# A minibinder against the S23 ribosomal protein of Mesotoga

A phenylalanine projects from a helix of the target, the S23 ribosomal protein of Mesotoga, and an 88-residue minibinder surrounds it with side chains from a strand and a helix. Nothing here is measured: the structures and the effects of every change come from computational prediction.

Target sequence: MEFKNLIIWQKAVELAESVYSLIHKFPSFETFGLGNQLRKASVSIPSNIAEGSARGHAKEYIQFLYQSRGSLAEVITQVELAMKFGYAEASETLKIDALCVELSKMINLTITSLKSKLVRS

Starting binder: MDYVFTEKNLKKAFKELRKLAKETGYNLNFGITENEDGDDVPAIFRVTKKDGSFLTKKEIKRFDKLYEKRMKKVLKEVEKDQRRRGRR

Predicted starting complex, target first:
């Protein structure tokens, strides 16, 4: 409930939605290959944000945010592969690319903020 | 997909993928991976032409149609097996 108010979580859900739309256009032989990998990575981002924030401890939240950042790197890589393999056009990834850049910045700022709070407490 | 593949189902899937490789002449790298639920599923990891180049968009579409046709047979058997297990 509370994590649903986090803009970082909302943007991560929006990224996952956009990734699912992109995968829908992939050839069916990639369903369990690149499609599955990209799907898993995209869902992991909001899932880790939600889990980390729900734990209520800054140290734990930071670790879950690191996991989200790793999954975001997987999404970026796998979208690039989809373009190189001919499954997606560059015009079809513009929204995903923008969300990835925005989320990367938000995750890093959130980590920095949490670390600052740990030092002060 | 909601399919749960048994070892028998996976072997049949791989047999069909080998036939697909013969039919098309493409290099197929395939094996077992896990779906979103952690269940073992058959997957193609790589499809290239004999010279190692990527398929064109037209070749991707043709290959995908052949893939779907062959995998439809496998999925029908998986569904039958799931119904039998569900009756126990």
């Amino acid at each position: 409930m509370e994590f649903k108010n986090l803009i970082i979580w909302q943007k991560a859900v929006e990224l996952a939605e956009s990734v699912y739309s992109l995968i829908h256009k992939f050839p069916s032989f990639e369903t369990f290959g690149l499609g599955n990998q990209l799907r898993k990575a995209s869902v992991s981002i909001p899932s880790n944000i939600a889990e980390g924030s729900a734990r209520g401890h800054a140290k734990e939240y930071i670790q879950f945010l690191y996991q989200s950042r790793g999954s975001l790197a997987e999404v970026i890589t796998q979208v690039e592969l989809a373009m190189k393999f001919g499954y997606a056009e560059a015009s079809e990834t513009l929204k995903i690319d923008a969300l990835c850049v925005e989320l990367s910045k938000m995750i890093n700022l959130t980590i920095t903020s949490l670390k600052s709070k740990l030092v002060r407490s | 997909m909601d399919y749960v593949f048994t070892e028998k189902n996976l072997k049949k899937a791989f047999k069909e993928l080998r036939k697909l490789a013969k039919e098309t002449g493409y290099n197929l790298n395939f094996g077992i991976t896990e779906n979103e639920d952690g269940d073992d599923v058959p997957a193609i990891f790589r499809v290239t032409k004999k010279d190692g180049s990527f398929l064109t968009k037209k070749e991707i579409k043709r290959f995908d149609k052949l893939y779907e046709k062959r995998m439809k047979k496998v999925l029908k058997e998986v569904e039958k097996d799931q119904r039998r297990r569900g009756r126990r």

That phenylalanine is target F29, which meets binder I44 and V47 on the second strand and I60, F63, D64 and Y67 on the second helix. Target F32 lies against the binder's strands, while the first strand and the loop after it reach target N36, R39 and K40. Each mutant is made from the best design so far and compared with it, and only improvements are carried forward.

## The loop, helix and second strand

E36D leaves predicted binding about the same. In this binder loop, glutamate lies against target R39 and forms a salt bridge with it. The shorter aspartate keeps only the salt bridge, so the additional contact appears to matter little.

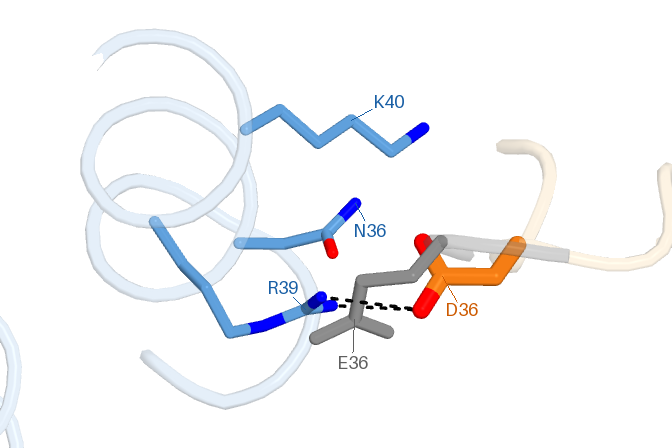
E36D is shown near target N36, R39 and K40, with the old side chain gray, the new one orange and target residues blue. Here and below, any dashes link polar atoms that lie close in one sampled model; a bond that most other predictions lack is treated as absent in the text.

D64M+Y67L comes out far behind in the prediction. Both original helix residues touch target S28 and F29, and D64 also meets target P27 and hydrogen-bonds to the S28 side chain and the backbone of S28 and F29. The mutant cannot be placed reliably on the target. Losing those bonds or the aromatic ring could be responsible, but the changes cannot be separated.

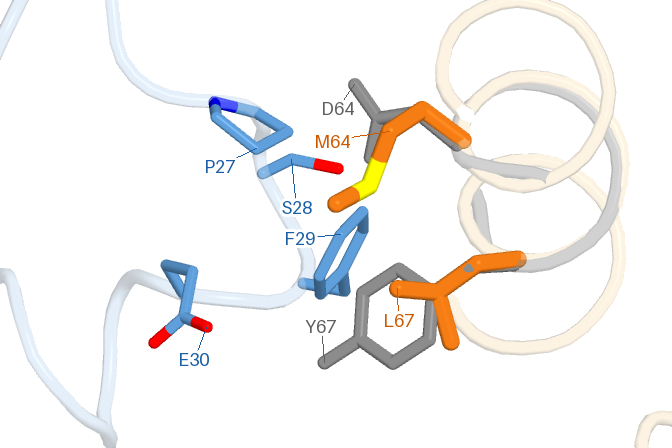
D64M+Y67L is laid onto the earlier design's pose beside target P27, S28, F29 and E30.

P42F is predicted to bind worse. On the binder's second strand, proline and phenylalanine alike only graze target F32, so the contacts do not explain the loss.

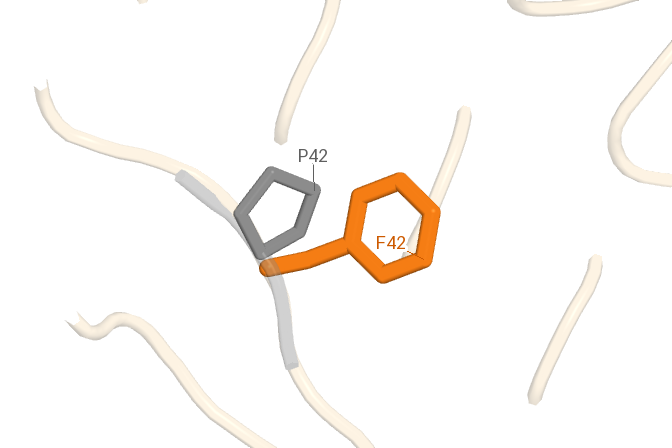
P42F is shown with no target residue close enough to draw.

With P42T, predicted binding is also weaker. Threonine makes the same marginal contact with target F32. Since both a large aromatic residue and a small polar one fall behind, proline may help by shaping the binder's own backbone.

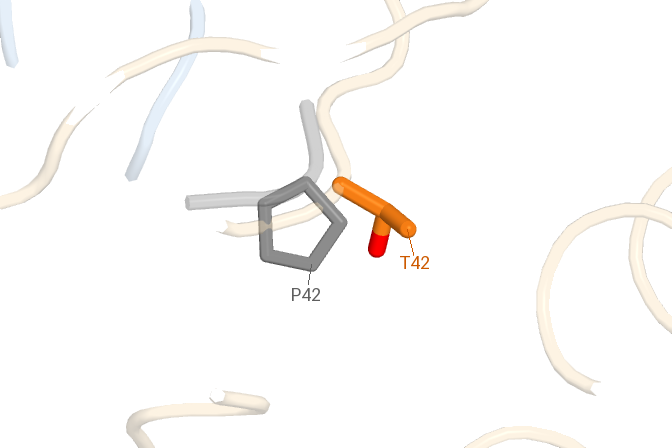
P42T appears without target residues, none being near enough.

E36L comes out ahead in the prediction and is carried forward. The loop gives up its salt bridge to target R39, and leucine rests against target K40 instead. Lysine carries its charge at the end of a hydrocarbon stem, which plausibly offers leucine a nonpolar surface.

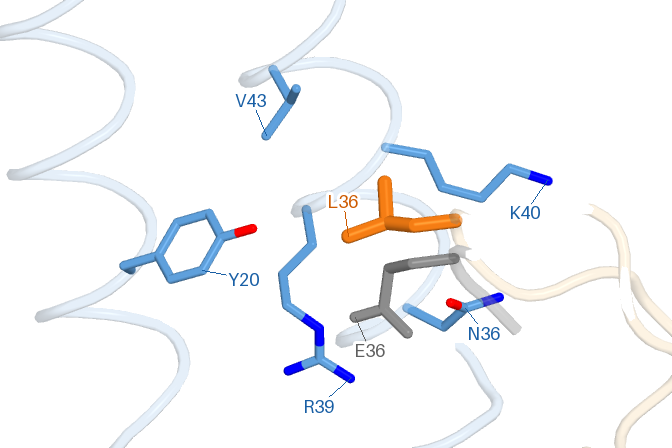
E36L is shown among target Y20, N36, R39, K40 and V43.

## Around the target's aromatic residues

Y3F makes no appreciable difference to the prediction. Tyrosine, in a loop near the binder's N-terminus, lies against target F32, whereas phenylalanine holds no consistent contact. That interaction seems dispensable.

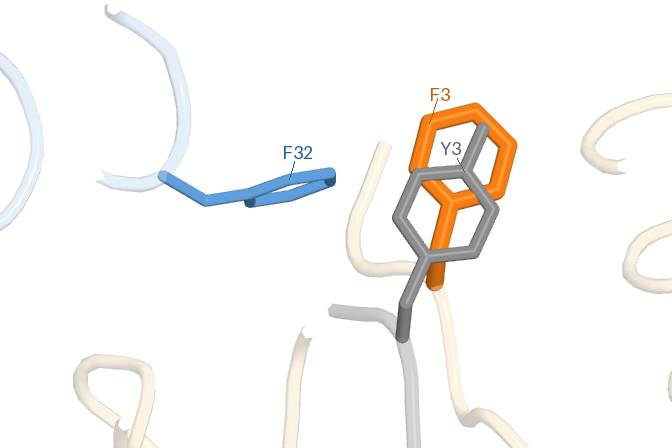
Y3F is shown beside target F32.

The I60L mutant is predicted to bind worse. From the binder's second helix, isoleucine reaches target P27, F29 and Y87; leucine keeps the aromatic partners but loses the proline. The side chains are equal in size, which suggests that the position of the branch determines the fit.

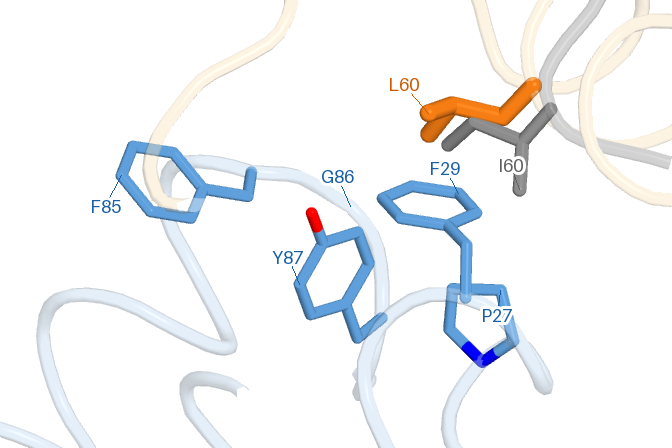
I60L is shown with target P27, F29, F85, G86 and Y87.

Y3L comes out level with the best design so far. Leucine only brushes target F32, against which tyrosine rests, again suggesting that binder position 3 contributes little.

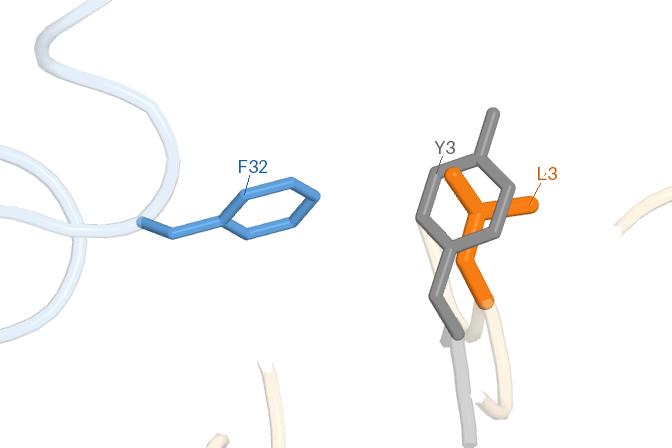
Y3L is shown next to target F32.

Predicted binding is stronger with F63M, which joins E36L in the best design so far. Both the old and new helix residues contact target F29, and binder D64 loses its hydrogen bond to that residue's backbone. Flexible methionine may fit around the ring more comfortably, although the contacts alone do not account for the gain.

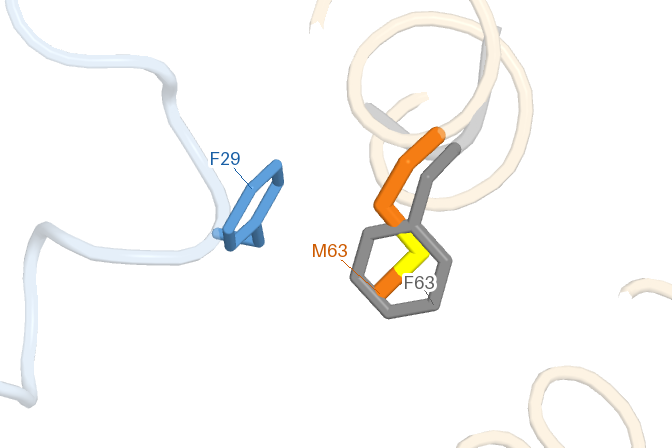
F63M is shown against target F29.

## The polar borders of the site

The reversion L36E comes out behind in the prediction. Glutamate restores the salt bridge to target R39 and, like leucine, touches target K40. Reaching that lysine is therefore not enough; the ion pair may fail to repay the cost of stripping water from a carboxylate.

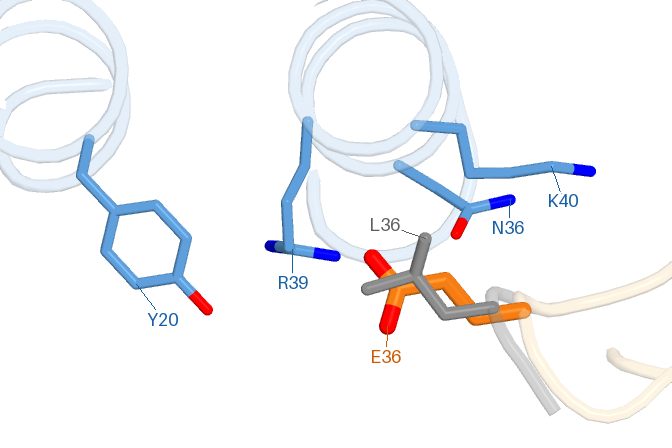
L36E is shown with target Y20, N36, R39 and K40.

E68N leaves the prediction essentially unchanged. On the binder's helix, asparagine preserves glutamate's hydrogen bond to target S28 but no longer presses against it, and binder D64 loses its bond to the serine's side chain. This edge appears to tolerate some rearrangement.

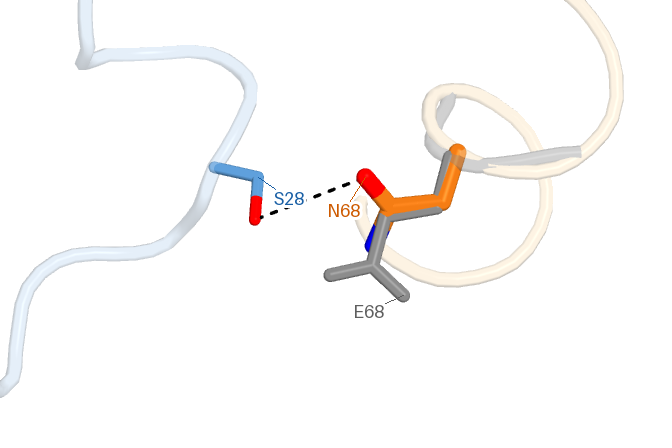
E68N is shown beside target S28.

N35Q+M63L is predicted to bind about as well as the best design so far. On the first strand, asparagine skims target N36 and K40, and glutamine adds only a faint contact with target F32. Leucine, like methionine, meets target F29. Both changes may be neutral, or their effects may cancel; neither is kept.

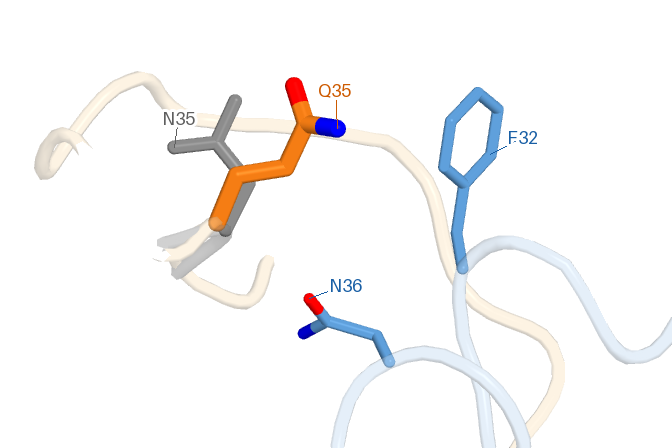
N35Q is shown near target F32 and N36.

L36D weakens predicted binding. Aspartate retains leucine's contact with target K40 and adds a salt bridge to target R39, while binder F54 loses contact with target K84. Both acids now trail leucine, supporting the inference that this loop position prefers a nonpolar side chain despite its positive neighbours.

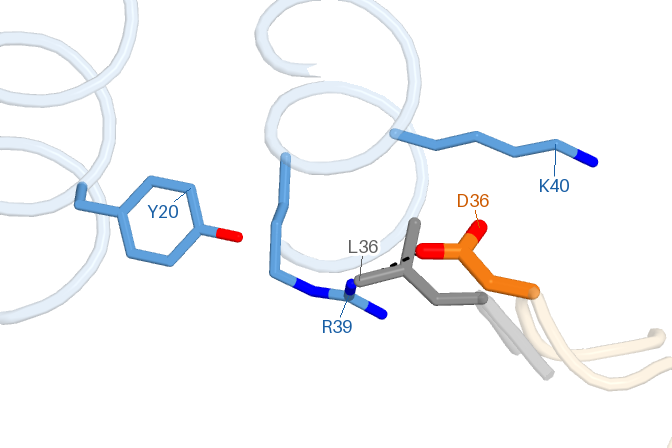
L36D is shown with target Y20, R39 and K40.

## The first strand and the helix face

E34L is predicted to bind far worse. The backbone of binder E34, on the first strand, hydrogen-bonds to target N36 and K40, whereas leucine maintains no contact with the target. Leucine has the same backbone groups, so the effect is probably indirect: glutamate may help position the strand beside this positively charged surface.

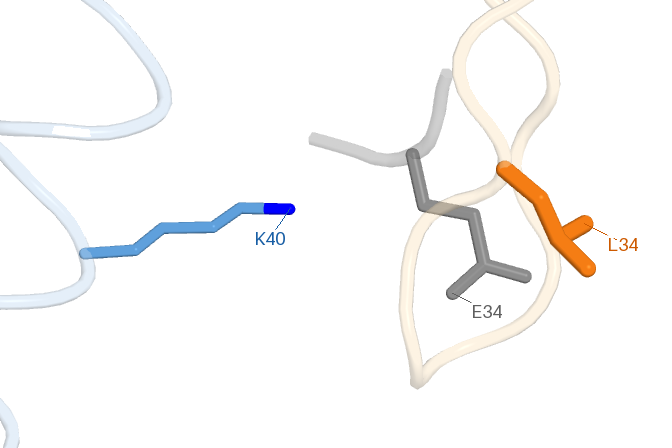
E34L is shown near target K40.

I60N falls behind in the prediction. Isoleucine here contacts target P27, F29, G86 and Y87. Asparagine keeps only the tyrosine and gains a hydrogen bond to the backbone of target F85, apparently a poor exchange for the nonpolar fit. As with leucine, weaker predicted binding accompanies the loss of target P27.

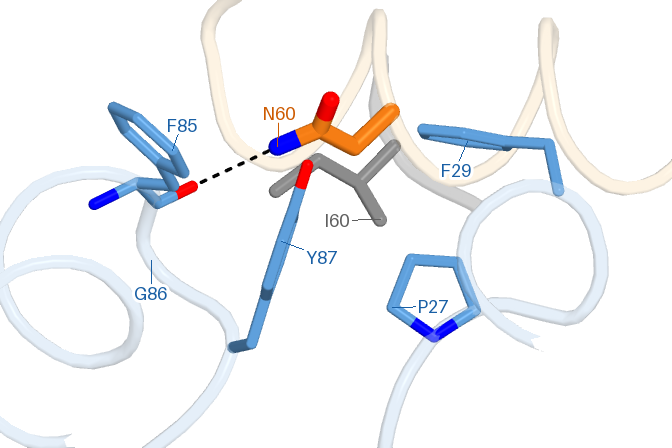
I60N is shown among target P27, F29, F85, G86 and Y87.

T33N+E68K is predicted to bind better, and both changes are kept. On the first strand, threonine's glancing contacts with target F32 and N36 give way to a hydrogen bond from asparagine to the F32 backbone. On the helix, lysine stays against target S28 without glutamate's hydrogen bond, and binder D64 also loses its bond to that side chain. The new backbone bond is a plausible source of the gain, but neither change is tested alone.

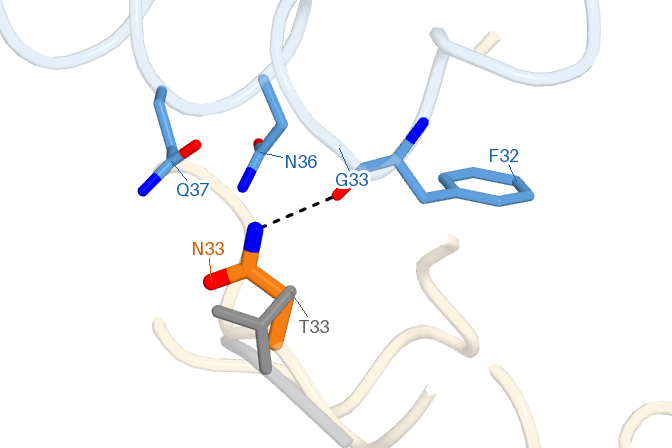
T33N is shown with target F32, G33, N36 and Q37.

With Y67F, predicted binding is weaker. Either ring on the binder's helix lies against target S28 and F29, and binder D64 even regains its hydrogen bond to the serine. The tyrosine hydroxyl seems useful, for a reason the contacts do not reveal.

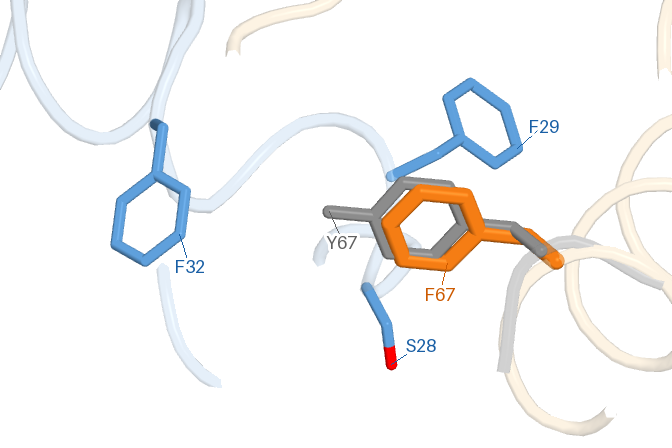
Y67F is shown beside target S28, F29 and F32.

## The interface as a whole

The best design overall carries T33N+E36L+F63M+E68K. It is predicted to bind far better than the starting design, and its interface is modelled with confidence.

Final binder: MDYVFTEKNLKKAFKELRKLAKETGYNLNFGINENLDGDDVPAIFRVTKKDGSFLTKKEIKRMDKLYKKRMKKVLKEVEKDQRRRGRR

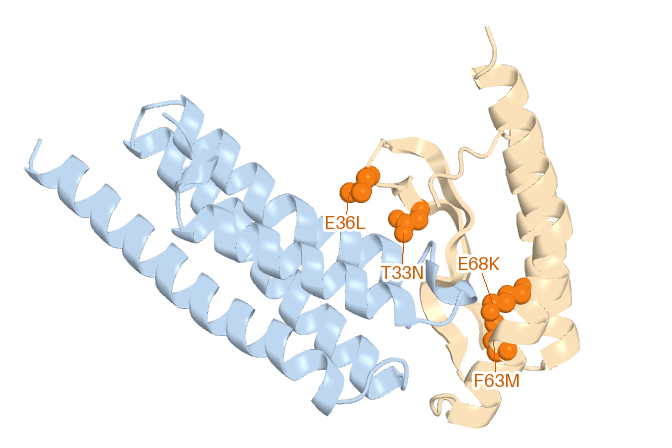
The final complex is shown with the target pale blue, the binder pale orange and the side chains that differ from the start as orange spheres.

The predictions favor a binder that encloses target F29 with well-fitted, largely nonpolar side chains. On the binder's helix, that means isoleucine over leucine or asparagine at 60, methionine over phenylalanine at 63, and tyrosine over phenylalanine at 67. Binder D64 hydrogen-bonds to the backbone of target S28, and replacing it together with Y67 is very costly in the one mutant that does so.

Along target F32 to K40, the predictions favor glutamate at binder position 34, leucine at 36 and proline at 42. Asparagine at binder position 33, which bonds to the target's backbone, is favored in combination with lysine at 68. Binder position 3 tolerates both replacements tried. The changes to avoid in this region are leucine at 34, phenylalanine or threonine at 42, and an acid at 36, where leucine is predicted to serve better than a salt bridge to target R39.